Mutating a helical minibinder against the FAD assembly factor SdhE

The surface of SdhE covered by this binder is a helical face rich in lysine and arginine, with an exposed tyrosine, a histidine-bearing loop next door and an acidic patch to one side. The target comes from Alphaproteobacteria. Nothing was assayed: the structures and all effects on binding are a model's predictions.

Target sequence: MQHSLETRKKRLRYRTNHTGIRETDVLMGGFVAEYGDSLDGEAIGALEDLLEGAHDPEILDWITGRHSIPERFRTSTMERIVKFVRERHSY

Starting binder: IEEELDELFTQLLDLGDEKGPAGQRLLIAFHYEREYARRNGASEAVKERLYRRTMRQAAAIRAQ

This is the structural model for those sequences.
């Protein structure tokens, strides 16, 4: 059964604020808090794929620029996250 | 089983809103246990046991 976009957003807000790593919570949770109302289905899907397909330490390394981003996660949504992190934090 | 776990997660989000601290404790325990299972490549049987146990706990909270 397909969940509504609003239900998917609610789950994303929880997941990005409970990653198990405080810095990742701040960065990912902050992005979703800032842009949550503007996220479309494509962006929601990209975030879901990222959270399901990667470990949170890997995500942190990618969004802070410590490691290169794997091609499968190189989406426009990921570029938005990286820009958010760069602009709002000292990375 | 992953679809059932996703639906259960949604139910627990609602339970956390409705039943306060008890609902929130179950939600966070489920969330991290599911993440641990995912990271360690847990079998379908392990995930099914998590599902059934969590459903029983949720039912107990709703009965309060």
């Amino acid at each position: 059964m397909q969940h509504s976009l609003e239900t998917r957003k609610k789950r994303l807000r929880y997941r990005t604020n409970h990653t198990g790593i405080r810095e990742t919570d701040v960065l990912m949770g902050g992005f979703v808090a800032e842009y949550g109302d503007s996220l479309d289905g494509e962006a929601i899907g990209a975030l879901e794929d990222l959270l399901e397909g990667a470990h949170d330490p890997e995500i942190l390394d990618w969004i802070t620029g410590r490691h290169s981003i794997p091609e499968r996660f190189r989406t426009s949504t990921m570029e938005r996250i990286v820009k958010f992190v760069r602009e709002r934090h000292s990375y | 089983i992953e679809e059932e776990l996703d639906e259960l997660f949604t139910q627990l989000l609602d339970l956390g809103d409705e039943k306060g601290p008890a609902g929130q404790r179950l939600l966070i325990a489920f969330h991290y246990e599911r993440e641990y299972a995912r990271r360690n490549g847990a079998s379908e049987a392990v995930k099914e046991r998590l599902y059934r146990r969590t459903m029983r706990q949720a039912a107990a909270i709703r009965a309060q």

The binder met this surface with its first two helices. All mutations below are in the binder, and each variant was compared with the template, meaning the best design up to that point.

1. Introducing D17H gave a large decline in predicted binding. D17, on helix 1, had formed a salt bridge with target K10, and the variant could not be placed on the target with confidence. Histidine is mostly uncharged at neutral pH, so it probably could not replace a carboxylate beside that lysine.

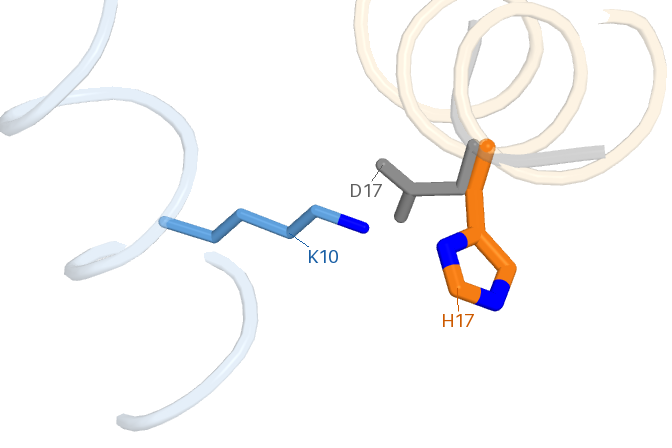
D17H laid onto the template's pose near target K10, with the old side chain gray, the new one orange and target residues blue. These views use one predicted model apiece and draw its polar contacts as dashes; the discussion ignores those that don't recur across predictions.

2. With Y32L included, the binder was expected to track the template closely. Y32, on helix 2, had rested against target H18. Leucine made no lasting contact, while binder I28 picked up target Y14. The ring seemed dispensable here, or its loss was offset. Tyrosine stayed.

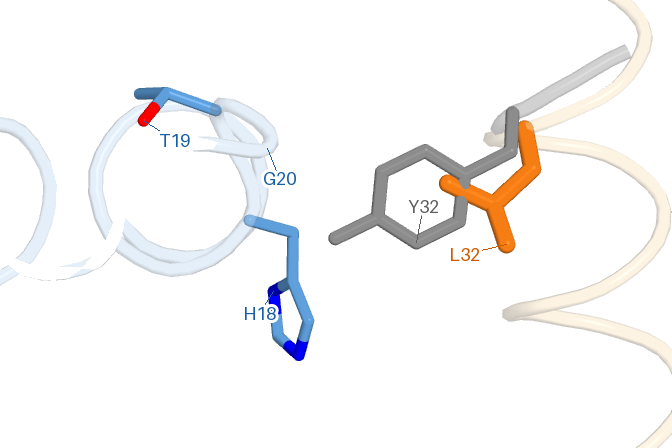
Y32L beside target H18, T19 and G20.

3. For I28E, the model expected binding to rise. The helix 2 isoleucine had packed against target H18, whereas glutamate only grazed target Y14, and binder H31 also lost its packing on H18. Those contacts do not explain a gain, though an acid may suit the generally positive surface nearby. This became the template.

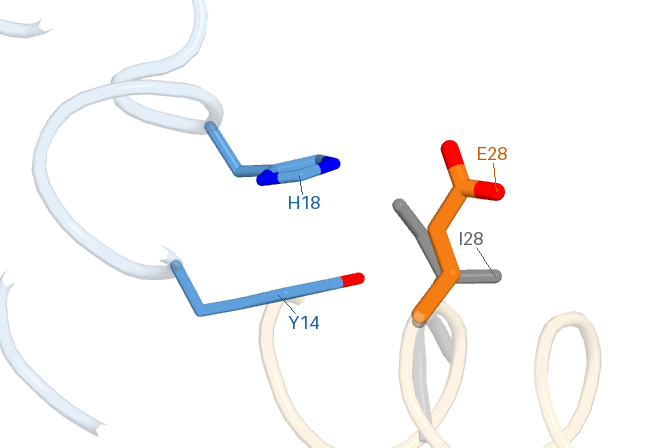
I28E with target Y14 and H18.

4. The A45S variant was predicted to be about as able to bind as the template. Position 45 lies on helix 3, and neither alanine nor serine held a contact with the target, so the extra hydroxyl presumably had little to act on. It was not kept.

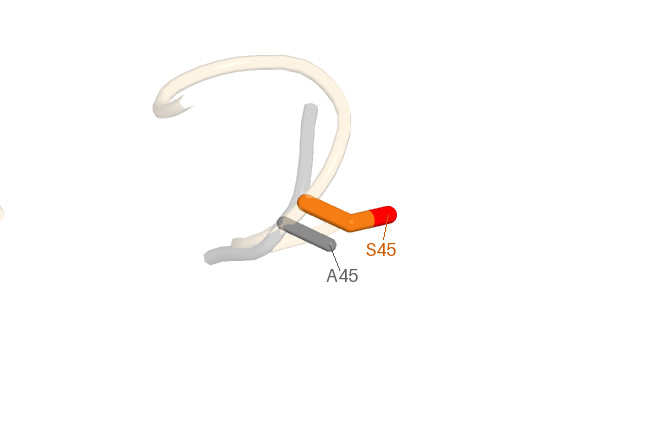
A45S, with no target residue close enough to be drawn.

5. With L13A in place, modelled binding was far worse. L13, on helix 1, had nestled against target K10, R11 and Y14, and without it no reliable binding pose emerged. Lysine and arginine have long hydrocarbon stems that, together with a tyrosine ring, can cradle a nonpolar side chain. Alanine was probably too small to fill that space.

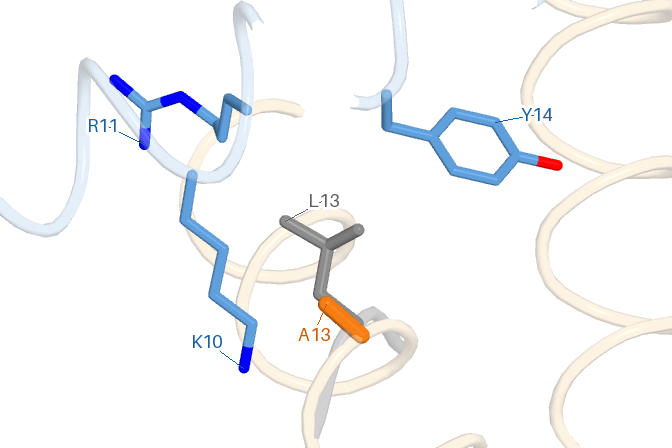
L13A laid onto the template's pose by target K10, R11 and Y14.

6. Introducing L13W+R38E brought a steep drop in predicted binding, and the model could not settle on a pose. Tryptophan may have been too bulky for the leucine's site. On helix 2, R38 had hydrogen-bonded to the backbone of target E52, and glutamate would lose that donor while putting like charges together. Either mutation could have been responsible.

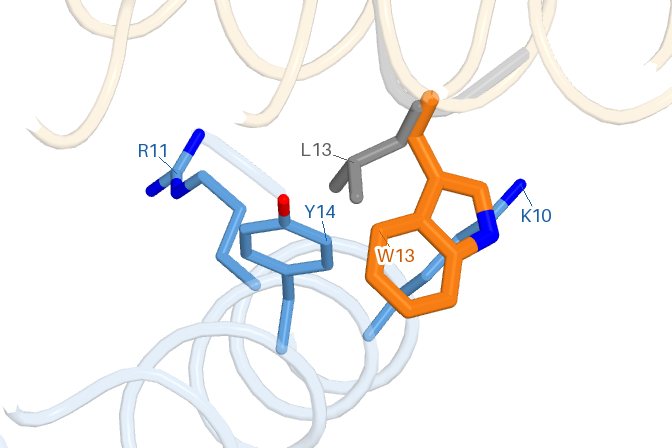
L13W laid onto the template's pose by target K10, R11 and Y14.

7. Carrying G16A+R39H, the binder was expected to perform much like the template. Position 16, on helix 1, had no stable target contact before or after. On helix 2, histidine leaned on target H55 as arginine had, which is consistent with the flat result. Neither mutation was retained.

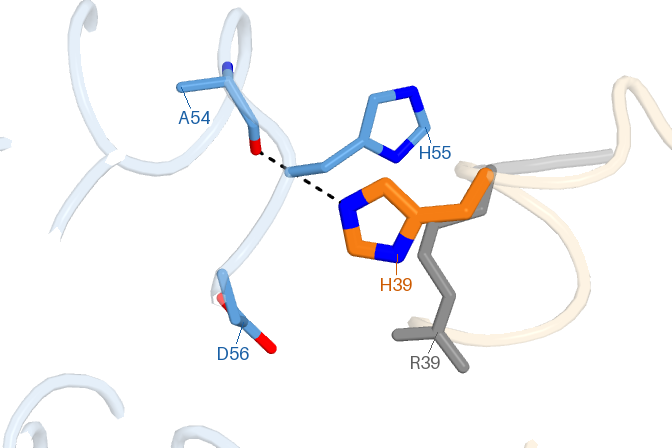
R39H near target A54, H55 and D56.

8. For E35K+R38K, the model expected binding to rise sharply. Both sit on helix 2. E35 had merely brushed target R15, but K35 packed against target T19 and formed a salt bridge with target D56. K38 kept the hydrogen bond to the backbone of target E52 and added a salt bridge to its side chain.

Helix 1 gained too: binder D6 made a salt bridge and a backbone hydrogen bond with target R11, and binder T10 reached target H3. Better charge matching at the acidic patch is a reasonable explanation, though neither lysine was tried alone. Both went into the template.

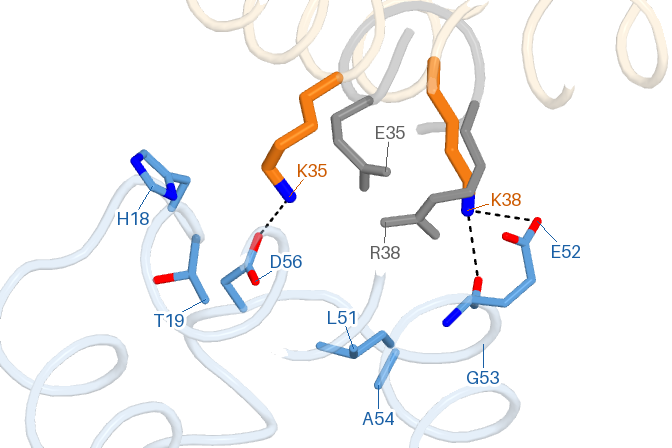
E35K+R38K among target residues including T19, E52 and D56.

9. The N40H+A60V variant was predicted to be better able to bind. Neither position 40 on helix 2 nor position 60 on helix 3 kept up a target contact, before or after, so the contacts leave this gain unexplained. An effect on the binder's own fold is possible. The pair was carried forward.

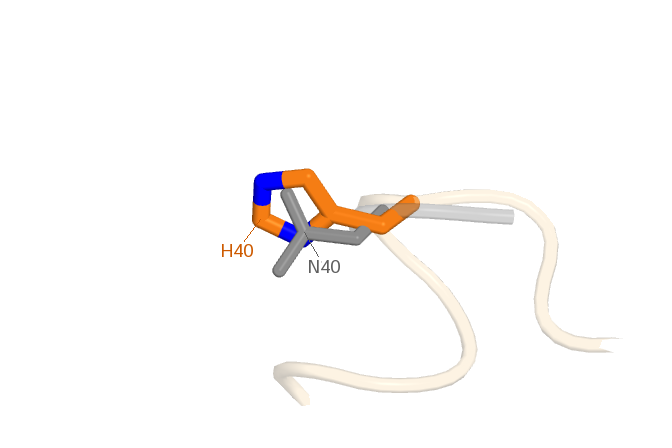
N40H, with no target residue close enough to be drawn.

10. With E7D+F9N in place, computed binding was much weaker, and no trustworthy pose was found. On helix 1, E7 had touched target M1, and F9 had lain against target R11, Y14 and R15. An aromatic ring suits that mix of tyrosine and arginine far better than a small amide, making F9N the likelier cause, but the pair was never separated.

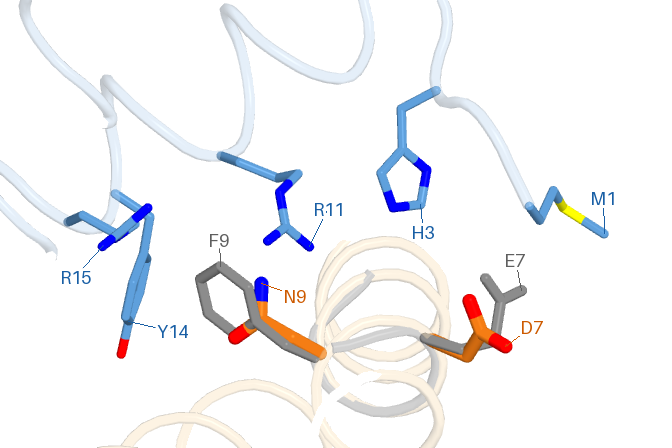
E7D+F9N laid onto the template's pose near target M1, H3, R11, Y14 and R15.

11. Introducing R39Y led to a decline in predicted binding. In this template, R39 no longer held a steady target contact. Tyrosine packed against target H55, and binder K38 gained a hydrogen bond to the backbone of target L51, but binder E3 lost its bond to the backbone of target M1. New contacts did not guarantee a gain, and the cause was unclear. Arginine stayed.

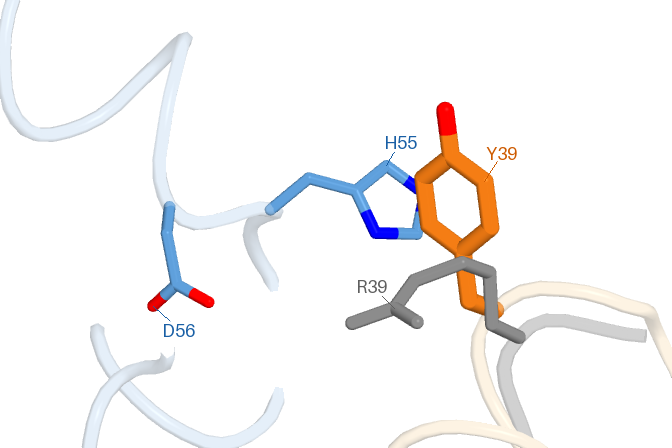
R39Y beside target H55 and D56.

12. With D6E included, the binder was expected to underperform the template. Glutamate on helix 1 preserved the salt bridge with target R11, but simple packing replaced the backbone hydrogen bond. Binder T10 also lost target H3, although binder K38 gained packing on target E52. The charge was unchanged, so aspartate's shorter reach probably fitted better, and it was retained.

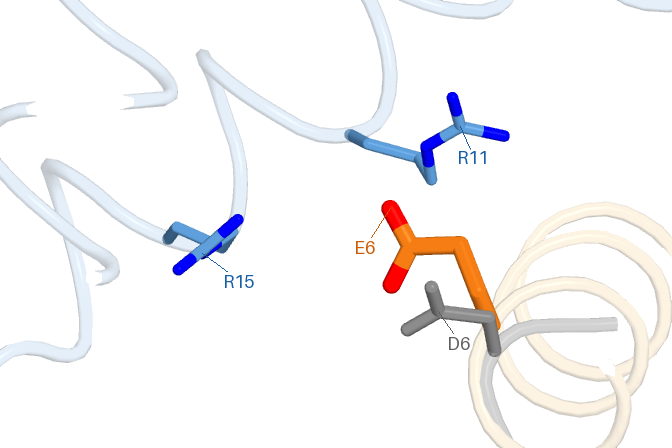
D6E with target R11 and R15.

13. For E3Q+L13M, the model expected binding to fall a long way. Near the start of helix 1, E3 had hydrogen-bonded to the backbone of target M1, which Q3 hardly reached. M13 still met target K10 and R11 but lost Y14. A flexible, unbranched chain may fill this site less well than leucine, though E3Q could share the blame.

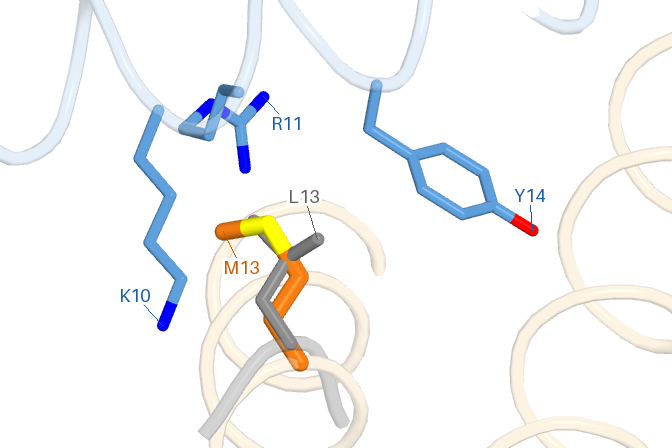
L13M against target K10, R11 and Y14.

14. The E28D+H31A variant was predicted to be far less able to bind. D28 gained a hydrogen bond to target Y14. However, H31 had packed against target Y14, R15 and H18 and hydrogen-bonded to the H18 backbone, and alanine kept only the Y14 contact.

Further along helix 2, Y32 let go of target H18, K35 of target T19, and K38 of the target E52 backbone. That suggests the histidine helped seat the whole helix, although E28D may have contributed. The template was unchanged.

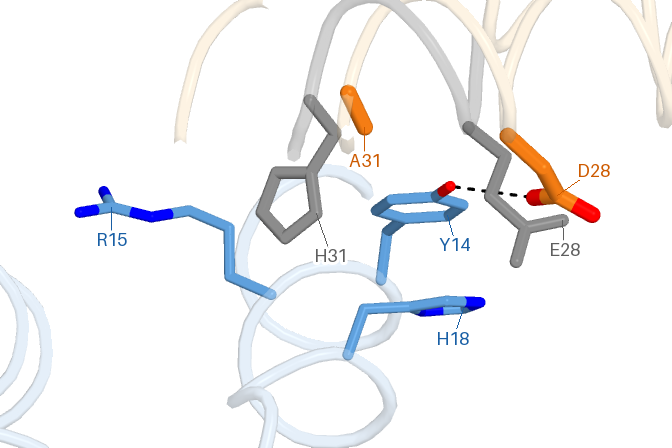
E28D+H31A with target Y14, R15 and H18.

15. With E7L+L13F in place, modelled binding was far poorer. L7 touched target M1 just as glutamate had. F13 met target K10 and Y14 but not R11, while binder D6 lost its backbone hydrogen bond with target R11 and binder D14 its salt bridge with target K10. The rigid ring may have disturbed the seating of helix 1, though it was not tested alone.

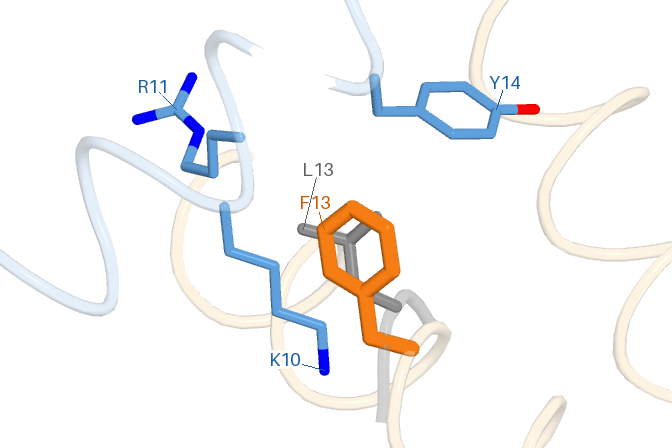
L13F against target K10, R11 and Y14.

16. Introducing D14Q produced no real shift in predicted binding. The helix 1 aspartate had formed a salt bridge with target K10, which glutamine scarcely touched. Binder D17 was still available to pair with that lysine, perhaps making this bridge expendable. The mutation was not adopted.

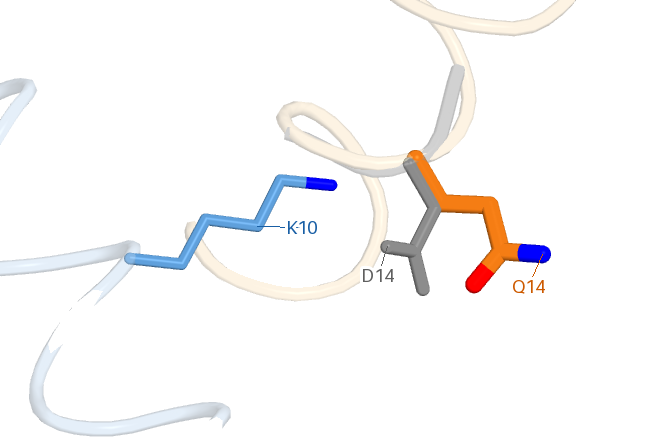
D14Q near target K10.

17. Carrying D6H+L13I, the binder was expected to fall far behind the template, and its placement was uncertain. Histidine removed the acid that had paired with target R11. Isoleucine matches leucine in size but branches closer to the backbone, so it may have fitted poorly against target K10, R11 and Y14. The two effects could not be disentangled.

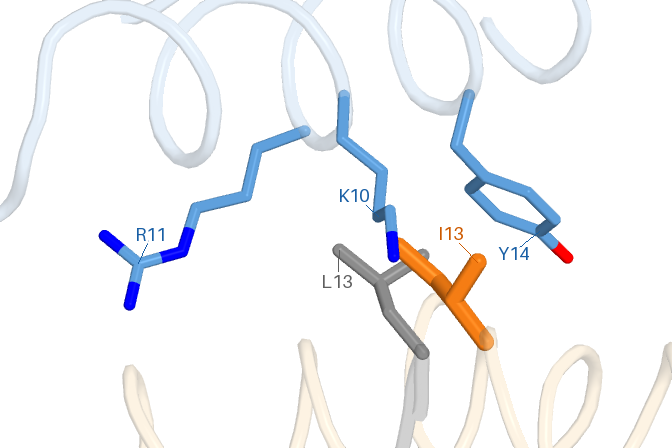
L13I laid onto the template's pose by target K10, R11 and Y14.

The best design overall was variant 9, carrying I28E+E35K+R38K+N40H+A60V. It was predicted to bind far better than the starting binder, with a confidently modelled interface.

Final binder: IEEELDELFTQLLDLGDEKGPAGQRLLEAFHYERKYAKRHGASEAVKERLYRRTMRQAAVIRAQ

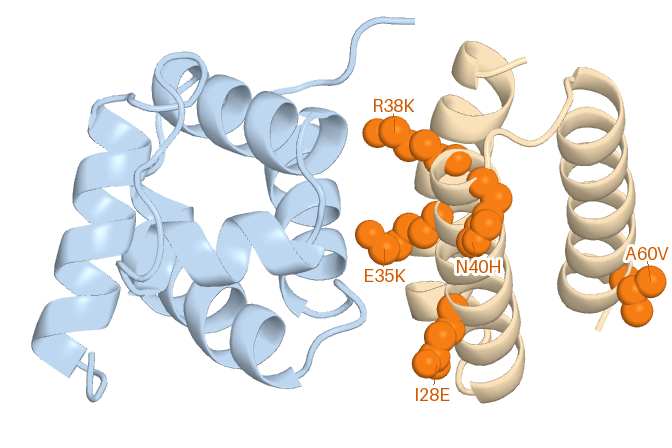
The final complex, with the target pale blue, the binder pale orange and side chains that differ from the start as orange spheres.

For this target, the predictions favor a nonpolar center on binder helix 1, with leucine at 13 against target K10, R11 and Y14, and probably an aromatic at 9. Around it they favor acids: aspartate at 17 for target K10 and at 6 for target R11, with the charge at 14 mattering less. On helix 2 they favor histidine at 31 beside target H18, glutamate over isoleucine at 28, and lysines at 35 and 38 facing target D56 and E52. H40 and V60 helped as a pair, for reasons unknown.

The predictions argue against shrinking binder L13, replacing D17 with histidine, lengthening D6 or putting tyrosine at 39. Other replacements for L13, the loss of F9 or H31, and an acid at 38 also look risky, though each was seen only alongside a second mutation.